The target was the molybdopterin synthase sulfur carrier subunit from Planctomycetota; the binder was an antibody Fv made of a heavy chain (VH) and a light chain (VL), each numbered sequentially along the sequence shown.

Target sequence: MTVLLFARARDLLGIDRLEIDEAATVGDLRRRLTQLYPKLAGLAAVSAFAVNNEFASDTTPIPANAEVALLPPVSGG

Starting binder sequence: VH: DVQLQESGPSLVKPSQTLSLTCSVTGDKKVIKEWSWIRKFPGNRLEYMGFVMGPRLRLYNPSLKSRISITRDTSKNQYYLDLNSVTTEDTATYYCANEDQTYWGQGTLVTVSA VL: DIVLTQSPATLSVTPGNSVSLSCRASQSTKKPLHWYQQKSHESPRLLIKYDPSRASGIPSRFSGSGSGTDFTLSINSVETEDFGMYFCQQPLWPFGTFGGGTKLEIK

In silico complex, binder last:
């Protein structure tokens, strides 16, 4: 699946998207991102996700071919 | 440096659509993520929604049925449409990039018969 | 939904004195809050991030503290340029909630 990055997340990794193997839920994806990209770990813990343009919780299933975005806290700096 | 400027009508009648434009100038780099925020009389702030890339649109659930945020990258402009307004939509409207390092100056929109 | 209540609504201070601005959340938050300053005729400016560090370029007289439901913005030795509105924000989705603001004005 593709995970879109913006704001602080994009700045930390220097890229605007990641290709990740499928994850069953948003919670599973959060854990996988933390393991694969330690630089994101702190930010991923306080960020939300969107699945197909809808806000998601950690229990939200991720459909096949879903568009996923990592949403850092709404105000940055 | 990047400069943002909101524009549109200052007065809108109830039940109409409020339409605003955010114009971006002076930028050496393309801003890819945009937000609209509004400030009500009495100083309450509300994050309205944001747009990223060609497809990602996320809206505050309180506005989801009435709001549309779109862009025209060829004009370096971003748009807010808020349908079916009431006097409770009277506010100063700001555009900003998503991490809020660049803000427009704000434009006051009054909703009144 | 989280409601943020800021107090006092207005705070009068003589430059050189120190102040504390309060923000109370209706339920416990996982992280501290963002704090913003908005001067007259200006856009909001981020002061304190949710990891309570200062934003880039913010003077050291500003600091944030607190946890759970009670959060404080401290301004040591207020300067004349510090007068204006101050807002707290719970920055987590679905959409971050702002407090109602505290006006800091000259006594």
């Amino acid at each position: 699946m593709t995970v879109l990055l913006f704001a602080r997340a994009r700045d930390l990794l220097g890229i605007d998207r990641l290709e990740i193997d499928e994850a069953a839920t948003v919670g599973d994806l959060r854990r996988r991102l933390t393991q694969l990209y330690p630089k994101l770990a702190g930010l991923a813990a306080v960020s939300a996700f969107a699945v197909n343009n809808e806000f998601a919780s950690d229990t939200t299933p991720i459909p096949a071919n879903a568009e996923v975005a990592l949403l850092p806290p709404v105000s940055g700096g | 440096d990047v400069q943002l400027q909101e524009s549109g009508p200052s007065l809108v009648k109830p039940s109409q659509t409020l339409s605003l434009t955010c114009s971006v100038t002076g930028d050496k780099k393309v801003i890819k993520e945009w937000s609209w925020i509004r400030k009500f009389p009495g100083n309450r702030l509300e994050y309205m929604g944001f747009v990223m890339g060609p497809r990602l649109r996320l809206y505050n659930p309180s506005l989801k049925s009435r709001i549309s945020i779109t862009r025209d990258t060829s004009k370096n402009q971003y748009y807010l449409d808020l349908n079916s307004v009431t006097t409770e939509d009277t506010a100063t409207y700001y555009c900003a990039n998503e991490d809020q390092t660049y803000w427009g100056q704000g434009t006051l929109v009054t909703v009144s018969a | 939904d989280i409601v943020l209540t800021q107090s006092p609504a207005t705070l009068s201070v003589t430059p050189g004195n120190s102040v504390s601005l309060s923000c109370r959340a209706s339920q416990s938050t996982k992280k501290p809050l963002h704090w913003y300053q908005q001067k007259s005729h200006e856009s909001p400016r981020l002061l304190i991030k949710y990891d309570p560090s200062r934003a880039s370029g913010i003077p050291s007289r500003f600091s944030g503290s607190g946890s759970g439901t009670d959060f404080t913005l401290s301004i040591n030795s207020v300067e004349t340029e510090d007068f204006g509105m101050y807002f707290c924000q719970q920055p987590l989705w679905p959409f971050g909630t702002f407090g109602g603001g505290t006006k800091l004005e000259i006594k």

All structures and binding outcomes described here were computed by a structure prediction model; none was measured.

Trial 1 combined VH E33Y and VH L58S in the starting design, and the pair ranked lower than its parent, which remained the current lead. Glu33, in CDR-H1, had packed against target Phe6 and formed a salt bridge with target Arg10. Leu58, in CDR-H2, had covered a largely nonpolar patch made by target Ala50, Asn53, Phe55 and Leu71. The model did not place the variant reliably, so no new contacts could be read for Tyr33 or Ser58. A likely reason is that tyrosine cannot supply the negative charge that paired with Arg10, while serine offers little nonpolar surface for the Phe55 and Leu71 patch. The two effects could not be separated.

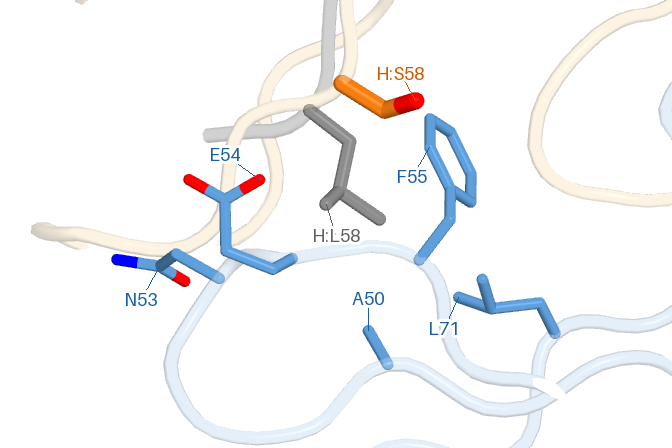
Close-up of VH L58S laid onto the earlier design's pose, with the old side chain in gray, the new one in orange and target residues Ala50, Asn53, Glu54, Phe55 and Leu71 in blue. Only one of the repeated predictions is pictured each time, with dashes for its possible hydrogen bonds; the discussion ignores those that don't recur across predictions.

Trial 2 introduced VH G53E together with VH D99S. The pair was superior by the score and became the current lead. Position 53, in CDR-H2, had no steady contact with the target before or after the change. Position 99, in CDR-H3, lay beside the target's C-terminal tail. Asp99 had only brushed Ser75, Gly76 and Gly77, whereas Ser99 packed on Gly76 and joined it through a hydrogen bond between the two backbones. Nearby, the side chain of VH Glu33 gained a hydrogen bond to the backbone of target Ala7, and VH Thr101 came to pack on Gly76. VL His34 exchanged its packing on Ser75 for a hydrogen bond to the backbone of Val74. The smaller, uncharged serine may have suited a close approach to the glycine tail, although the contribution of G53E was not isolated.

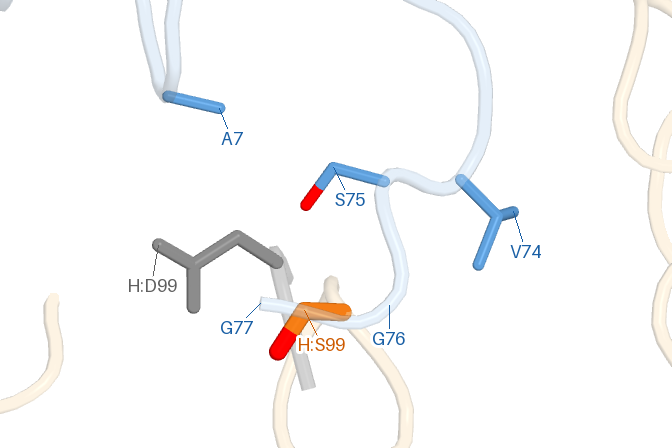
Close-up of VH D99S, with target residues Ala7, Val74, Ser75, Gly76 and Gly77.

In trial 3, the replacements were VH R57K and VL F95R, and they were predicted to impair binding. The current lead was unchanged. Arg57, in CDR-H2, had sat only loosely near target Asn53, and Phe95, in CDR-L3, had no steady partner on the target. The variant was again not modelled with confidence, so the contacts gave no explanation for the drop. Both arginine and lysine are positively charged, which means that a simple loss of charge at position 57 could not account for it either.

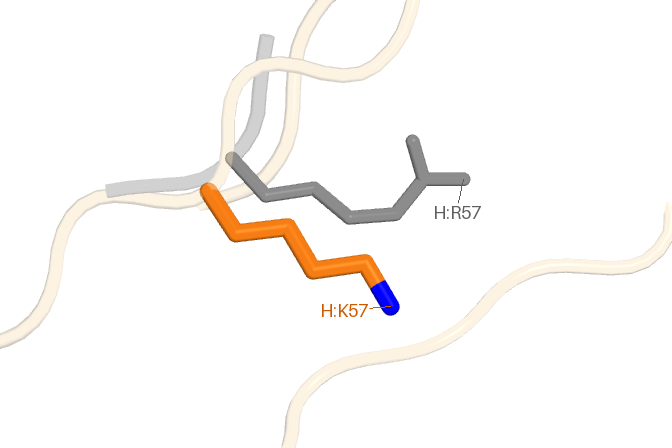
Close-up of VH R57K, with no target residue close enough to be drawn.

Trial 4 paired VH L56Q with VL F95M. This combination ranked lower, and the current lead was kept. Leu56, in CDR-H2, had packed on target Phe6, Asn53 and Ala69, while Phe95 still had no steady contact. No dependable pose was obtained for the variant. Glutamine is more polar than leucine and was probably a poorer match for the nonpolar surfaces of Phe6 and Ala69, but the share owed to F95M remained unknown.

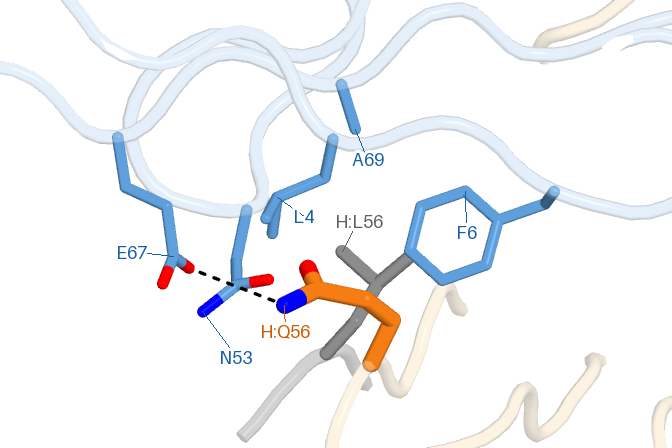
Close-up of VH L56Q, with target residues Leu4, Phe6, Asn53, Glu67 and Ala69.

Trial 5 tested VH F50W and VL P91A, which were inferior by the score to the current lead, so neither was carried forward. In that lead, Phe50 of CDR-H2 had no steady contact; the larger Trp50 packed on target Val74. In CDR-L3, Pro91 had held Val74 through a hydrogen bond between backbones, and Ala91 merely grazed the same residue. Three other contacts disappeared: VH Lys32 on Arg10, VH Thr101 on Gly76 and VL Leu92 on Pro73. The one contact gained by tryptophan apparently did not make up for these losses, though the pairing left the cause of each uncertain.

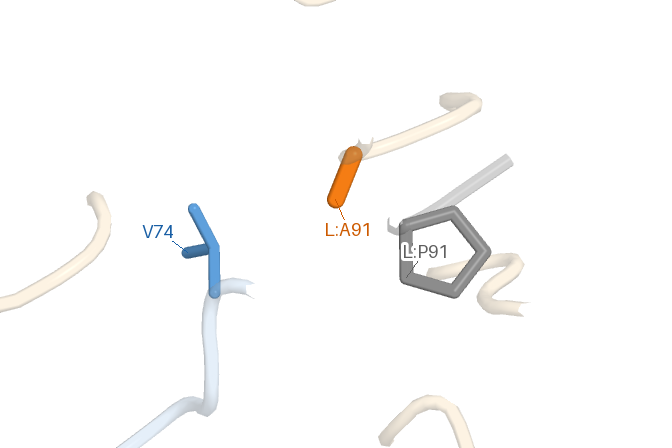
Close-up of VL P91A, with target residue Val74.

Trial 6 brought in VH M52I and VH E98Y. Together they were predicted to strengthen binding, and the variant became the current lead. Ile52, in CDR-H2, kept the packing on target Phe6 that Met52 had provided. The larger change in contacts was in CDR-H3. Glu98 had packed only on Ala7, whereas Tyr98 packed on Phe6, Ala7, Pro72 and Val74, and its side chain formed a hydrogen bond to the backbone of Pro72. VH Arg55 also gained packing on Glu67, the backbone of VH Arg57 bonded to Asn53, and VL His34 again packed on Ser75. Contacts from VH Lys32 to Arg10 and from VH Ser99 to Gly76 were lost. A plausible reading is that an aromatic ring with one polar group suited this mostly nonpolar surface better than a charged side chain did, with any effect of M52I unresolved.

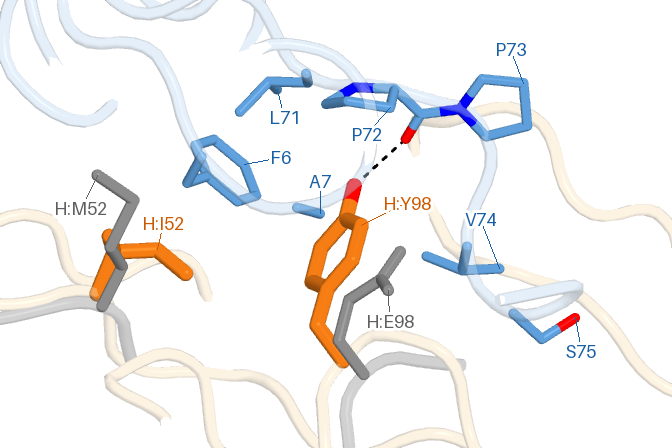
Close-up of VH E98Y and VH M52I, with target residues Phe6, Ala7, Leu71, Pro72, Pro73, Val74 and Ser75.

Trial 7 made two replacements in CDR-L3, VL L92V and VL G96V. The variant ranked higher and became the current lead. Val92 preserved the packing of Leu92 on target Pro73. At position 96, glycine had only skimmed Val74, and valine packed on it. There were costs elsewhere: VL Pro91 no longer packed on Val74, and VH Arg55 came close to target Arg17, which carries the same charge. The added nonpolar side chain at position 96 may have helped by covering Val74, but the two replacements were not tested apart.

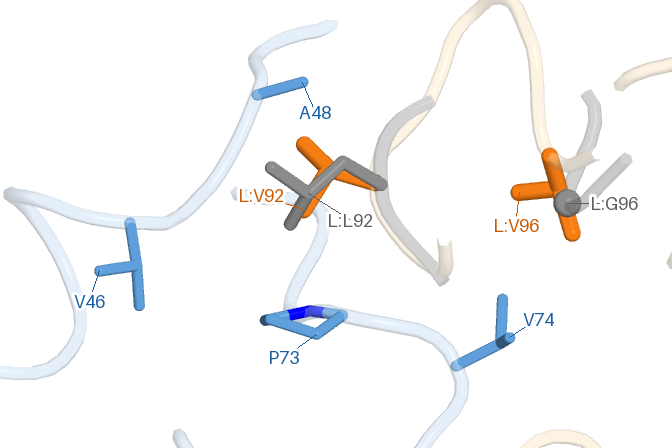
Close-up of VL L92V and VL G96V, with target residues Val46, Ala48, Pro73 and Val74.

Trial 8 joined VH L56Y to VL F95K. It was predicted to improve binding, and the variant became the current lead. Leu56 had packed on target Leu4 and Asn53; Tyr56 kept both and added Glu67 and Ala69. Position 95 of VL had no steady contact with either side chain. VH Pro61 gained packing on Phe55, VL Pro32 gained packing on Val46, and the close approach of VH Arg55 to Arg17 was relieved. VH Leu58 gave up its contacts with Ala50 and Glu54. Tyrosine's larger surface, part aromatic and part polar, probably fitted this mixed group of residues, while the role of F95K could not be read from the contacts.

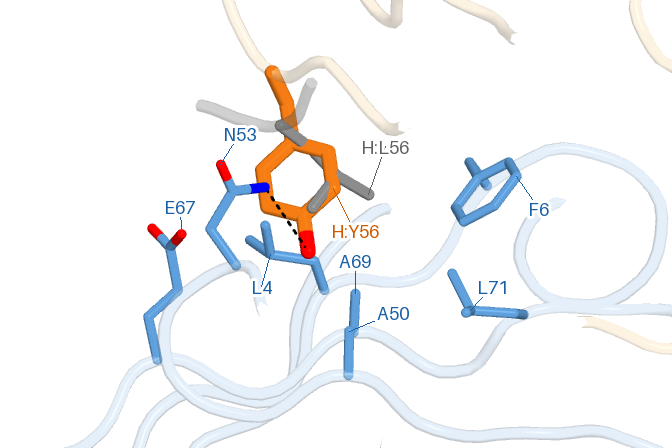
Close-up of VH L56Y, with target residues Leu4, Phe6, Ala50, Asn53, Glu67, Ala69 and Leu71.

For trial 9, the replacements were VH F50L and VL K49F. The result was inferior by the score, and the current lead stood. Phe50 had by now settled on target Phe6, and Leu50 made no steady contact. On the light chain, framework residue Lys49 had only touched the edge of Gly76 and Gly77, whereas Phe49 packed on both. VH Glu33 gained packing on Ala7 and VH Tyr98 on Pro73, but the backbone hydrogen bond from VH Arg57 to Asn53 and the packing of VH Leu58 on Asn53 were lost. The loss of aromatic surface against Phe6 may have mattered more than the new contact with the tail.

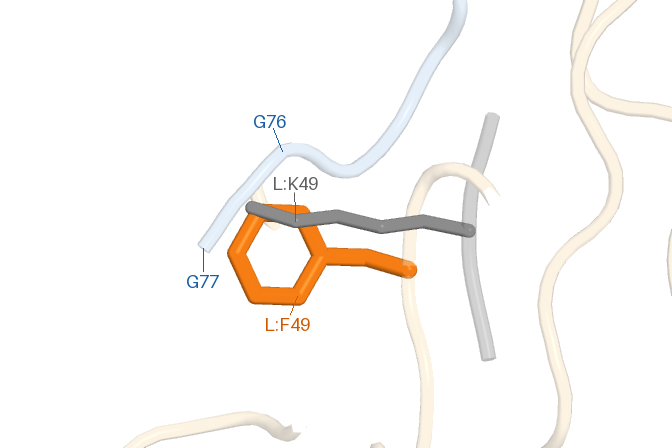
Close-up of VL K49F, with target residues Gly76 and Gly77.

Trial 10 set VH S99Y beside VL W93D, and the pair was predicted to weaken binding. The current lead did not change. Ser99 had been in loose contact with target Ala7 and Ser75. Tyr99 packed on Ala7, Val74, Ser75 and Gly76, and its side chain made a hydrogen bond to the backbone of Arg8. In CDR-L3, Trp93 had packed on Phe55, Leu71 and Val74, and Asp93 kept none of this. VH Leu58 gained Ala50 and Glu54, and VL His34 gained Val74, while VH Tyr47 lost Val74 and VH Tyr98 lost Ala7. The likeliest weakness was a small, charged aspartate in place of a large aromatic side chain on a nonpolar patch.

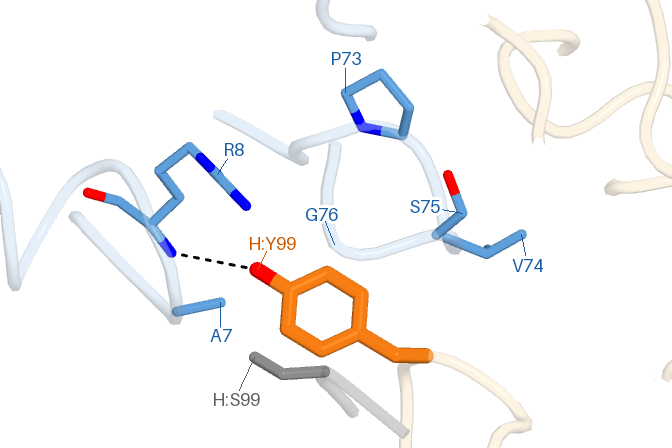
Close-up of VH S99Y, with target residues Ala7, Arg8, Pro73, Val74, Ser75 and Gly76.

Trial 11 replaced two light-chain prolines, through VL P32R in CDR-L1 and VL P94G in CDR-L3. The variant ranked lower and was set aside. Pro32 had packed on target Val46 and Pro73, and Arg32 kept only Val46. Pro94 had packed on Phe55, and Gly94 was left with faint contact to Ala48 and Phe55. VH Leu58 regained Ala50, but VH Tyr47 lost Val74. Reduced nonpolar contact at both positions offered a reasonable explanation, without showing which mattered more.

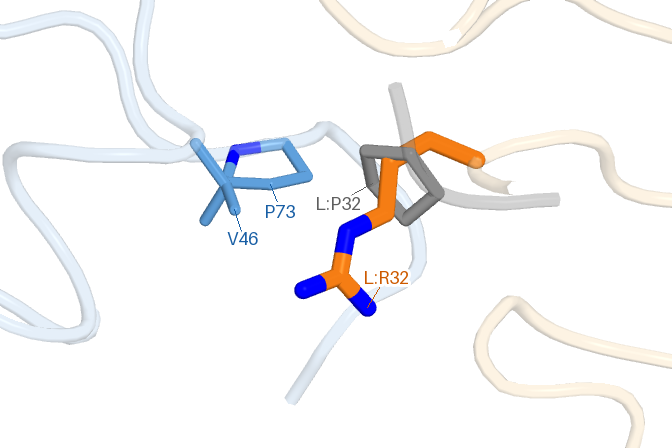
Close-up of VL P32R, with target residues Val46 and Pro73.

Trial 12 examined VH F50P and VH Y59V, both in CDR-H2. The variant ranked far lower, and the current lead was retained. Phe50 had packed on target Phe6, and Pro50 had no steady contact. Position 59 lay at the margin of Phe55 with either tyrosine or valine. VH Lys32 moved near the like-charged Arg10, VL Leu46 lost its packing on Ser75, and VH Tyr98 gained Pro73. Loss of the aromatic contact with Phe6 probably contributed, but the listed contacts seemed too modest to explain so large a fall.

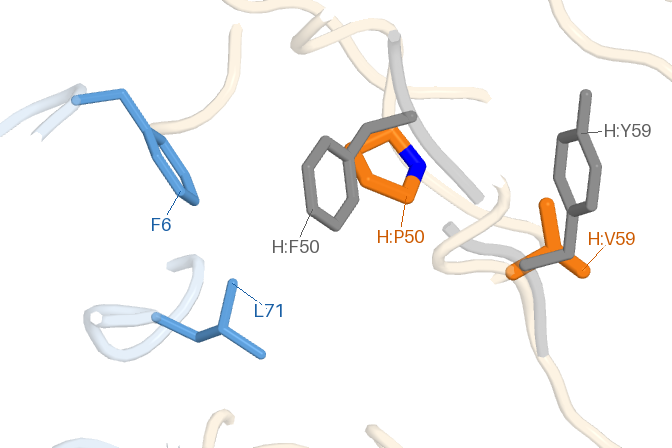
Close-up of VH F50P and VH Y59V, with target residues Phe6 and Leu71.

Trial 13 placed VH Y56L with VL W93D, and the pair was inferior by the score. The current lead was kept. Tyr56 had packed on target Leu4, Asn53, Glu67 and Ala69, and Leu56 retained only Asn53. Asp93 again lost the packing of Trp93 on Phe55, Leu71 and Val74. The side chain of VH Glu33 lost its hydrogen bond to the backbone of Ala7, VH Tyr47 lost Val74, and VH Pro61 lost Phe55. New packing by VH Leu58 on Ala50 and Glu54, and by VL Lys31 on Val46, evidently did not compensate. The simplest inference was that both replacements removed useful aromatic surface.

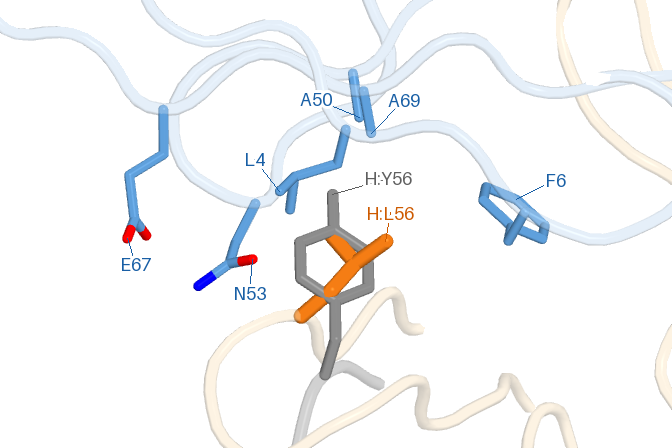
Close-up of VH Y56L, with target residues Leu4, Phe6, Ala50, Asn53, Glu67 and Ala69.

Trial 14 tried VH S99M alongside VL Y50L. It was predicted to leave binding essentially unchanged, and the current lead stayed in place. Met99 made more contacts than Ser99, packing on target Ala7, Arg8 and Gly77 and forming a hydrogen bond between its backbone and that of Gly76. VL Tyr50, in CDR-L2, had packed on Val46, Pro73 and Gly76, but Leu50 only lightly met Pro73. VL Lys49 gained packing on Gly76. Gains on one chain may have offset losses on the other, though this could not be confirmed from the pair.

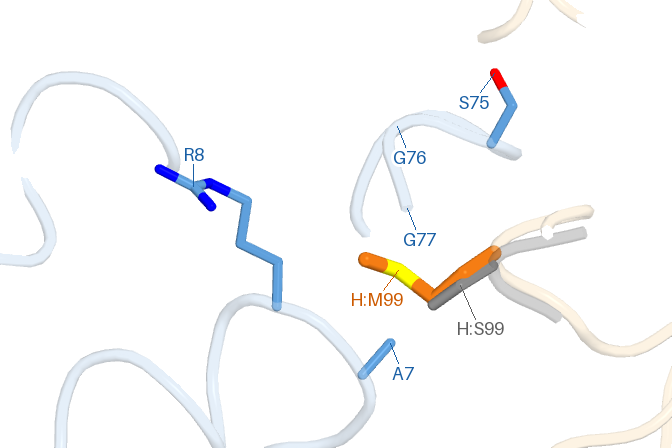
Close-up of VH S99M, with target residues Ala7, Arg8, Ser75, Gly76 and Gly77.

Trial 15 united VH Y59L and VL K49T, and the variant ranked far lower than the current lead, which was unaltered. Position 59 remained at the margin of target Phe55. Thr49 stayed in loose contact with Gly76 and Gly77, as Lys49 had been, and also reached Ser75. The only other recorded difference was the loss of packing between VL Leu46 and Ser75. These contacts did not explain the size of the drop.

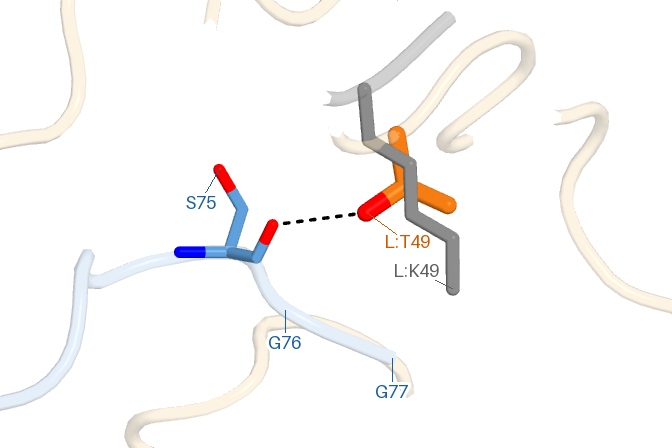
Close-up of VL K49T, with target residues Ser75, Gly76 and Gly77.

Trial 16 coupled VH S99Y with VL P91G. The variant was predicted to impair binding, and the current lead remained. Tyr99 packed on target Ala7, Arg8 and Gly77, and its side chain formed hydrogen bonds to the backbone of Arg8 and to Asp11. Gly91 retained the backbone hydrogen bond with Val74 but lost the packing of Pro91 on Pro73 and Val74. VH Glu33 gained Ala7 and VL Lys31 gained Val46, whereas VH Pro61 lost Phe55, VL Pro32 lost Val46 and VL Leu46 lost Ser75. Glycine has no side chain to cover Pro73 and Val74, which may be why the extra tyrosine contacts were not enough.

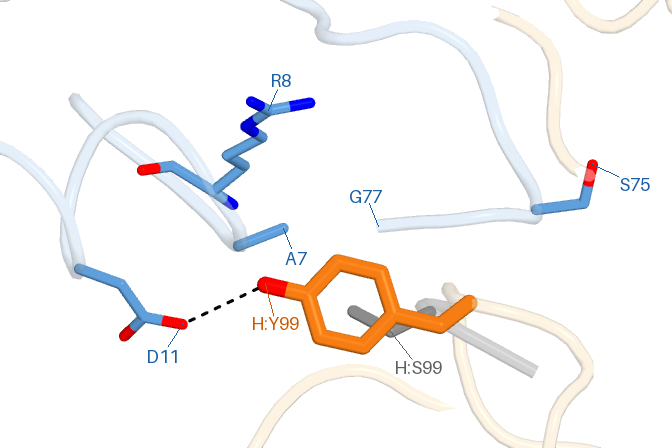
Close-up of VH S99Y, with target residues Ala7, Arg8, Asp11, Ser75 and Gly77.

The best design overall was the variant from trial 8. It ranked far higher than the starting design, and its interface was predicted with moderate confidence. It carried VH M52I, G53E, L56Y, E98Y and D99S, and VL L92V, F95K and G96V.

Final binder sequence: VH: DVQLQESGPSLVKPSQTLSLTCSVTGDKKVIKEWSWIRKFPGNRLEYMGFVIEPRYRLYNPSLKSRISITRDTSKNQYYLDLNSVTTEDTATYYCANYSQTYWGQGTLVTVSA VL: DIVLTQSPATLSVTPGNSVSLSCRASQSTKKPLHWYQQKSHESPRLLIKYDPSRASGIPSRFSGSGSGTDFTLSINSVETEDFGMYFCQQPVWPKVTFGGGTKLEIK

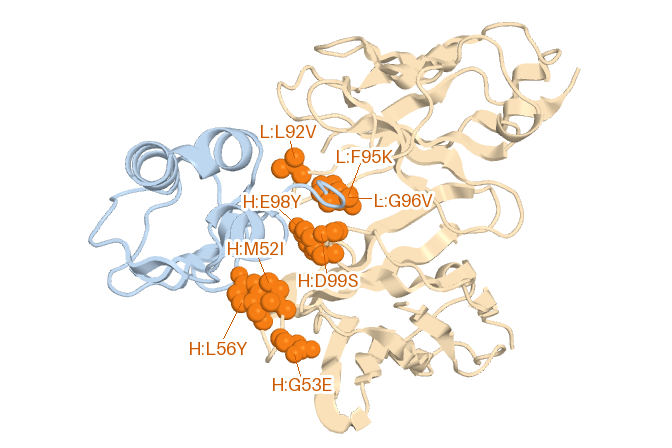
The whole final complex, with the target in pale blue, the binder in pale orange and the side chains that differ from the start as orange spheres.

The predictions favored a binder that covers this target's nonpolar surface with aromatic and other nonpolar side chains, and adds a few well-placed polar contacts. On VH, Tyr98 served the area around Phe6, Ala7, Pro72 and Val74, and Tyr56 served Leu4, Asn53, Glu67 and Ala69. At position 56, tyrosine was in the favored variant, while glutamine and a return to leucine both appeared in weaker ones. Phe50 was best left in place, since tryptophan, leucine and proline all accompanied lower ranks. Leu58 suited the patch around Phe55 and Leu71, and Glu33 offered the negative charge that Arg10 calls for, although these two were only tested together.

On VL, Trp93 appeared to need a large aromatic side chain against Phe55, Leu71 and Val74; aspartate there ranked lower in both of its trials. Proline was favored at position 91, where alanine and glycine both fared worse, and also at 32 and 94. Valine at 92 and 96 suited Pro73 and Val74. Beside the glycine tail, Ser99 of VH was sufficient: methionine brought no net gain, and tyrosine added contacts but came only with harmful partners, so its own effect is open.

The main things to avoid were polar or charged side chains facing the nonpolar patches, the loss of proline surface on VL, and positive charge close to Arg10 or Arg17. Because every trial changed two positions, these preferences remain tentative. Tyr59 of VH and Lys49 of VL also seemed best left alone, for reasons the contacts did not reveal, and VL position 95 gave no clear lesson because it never held the target steadily in the later designs.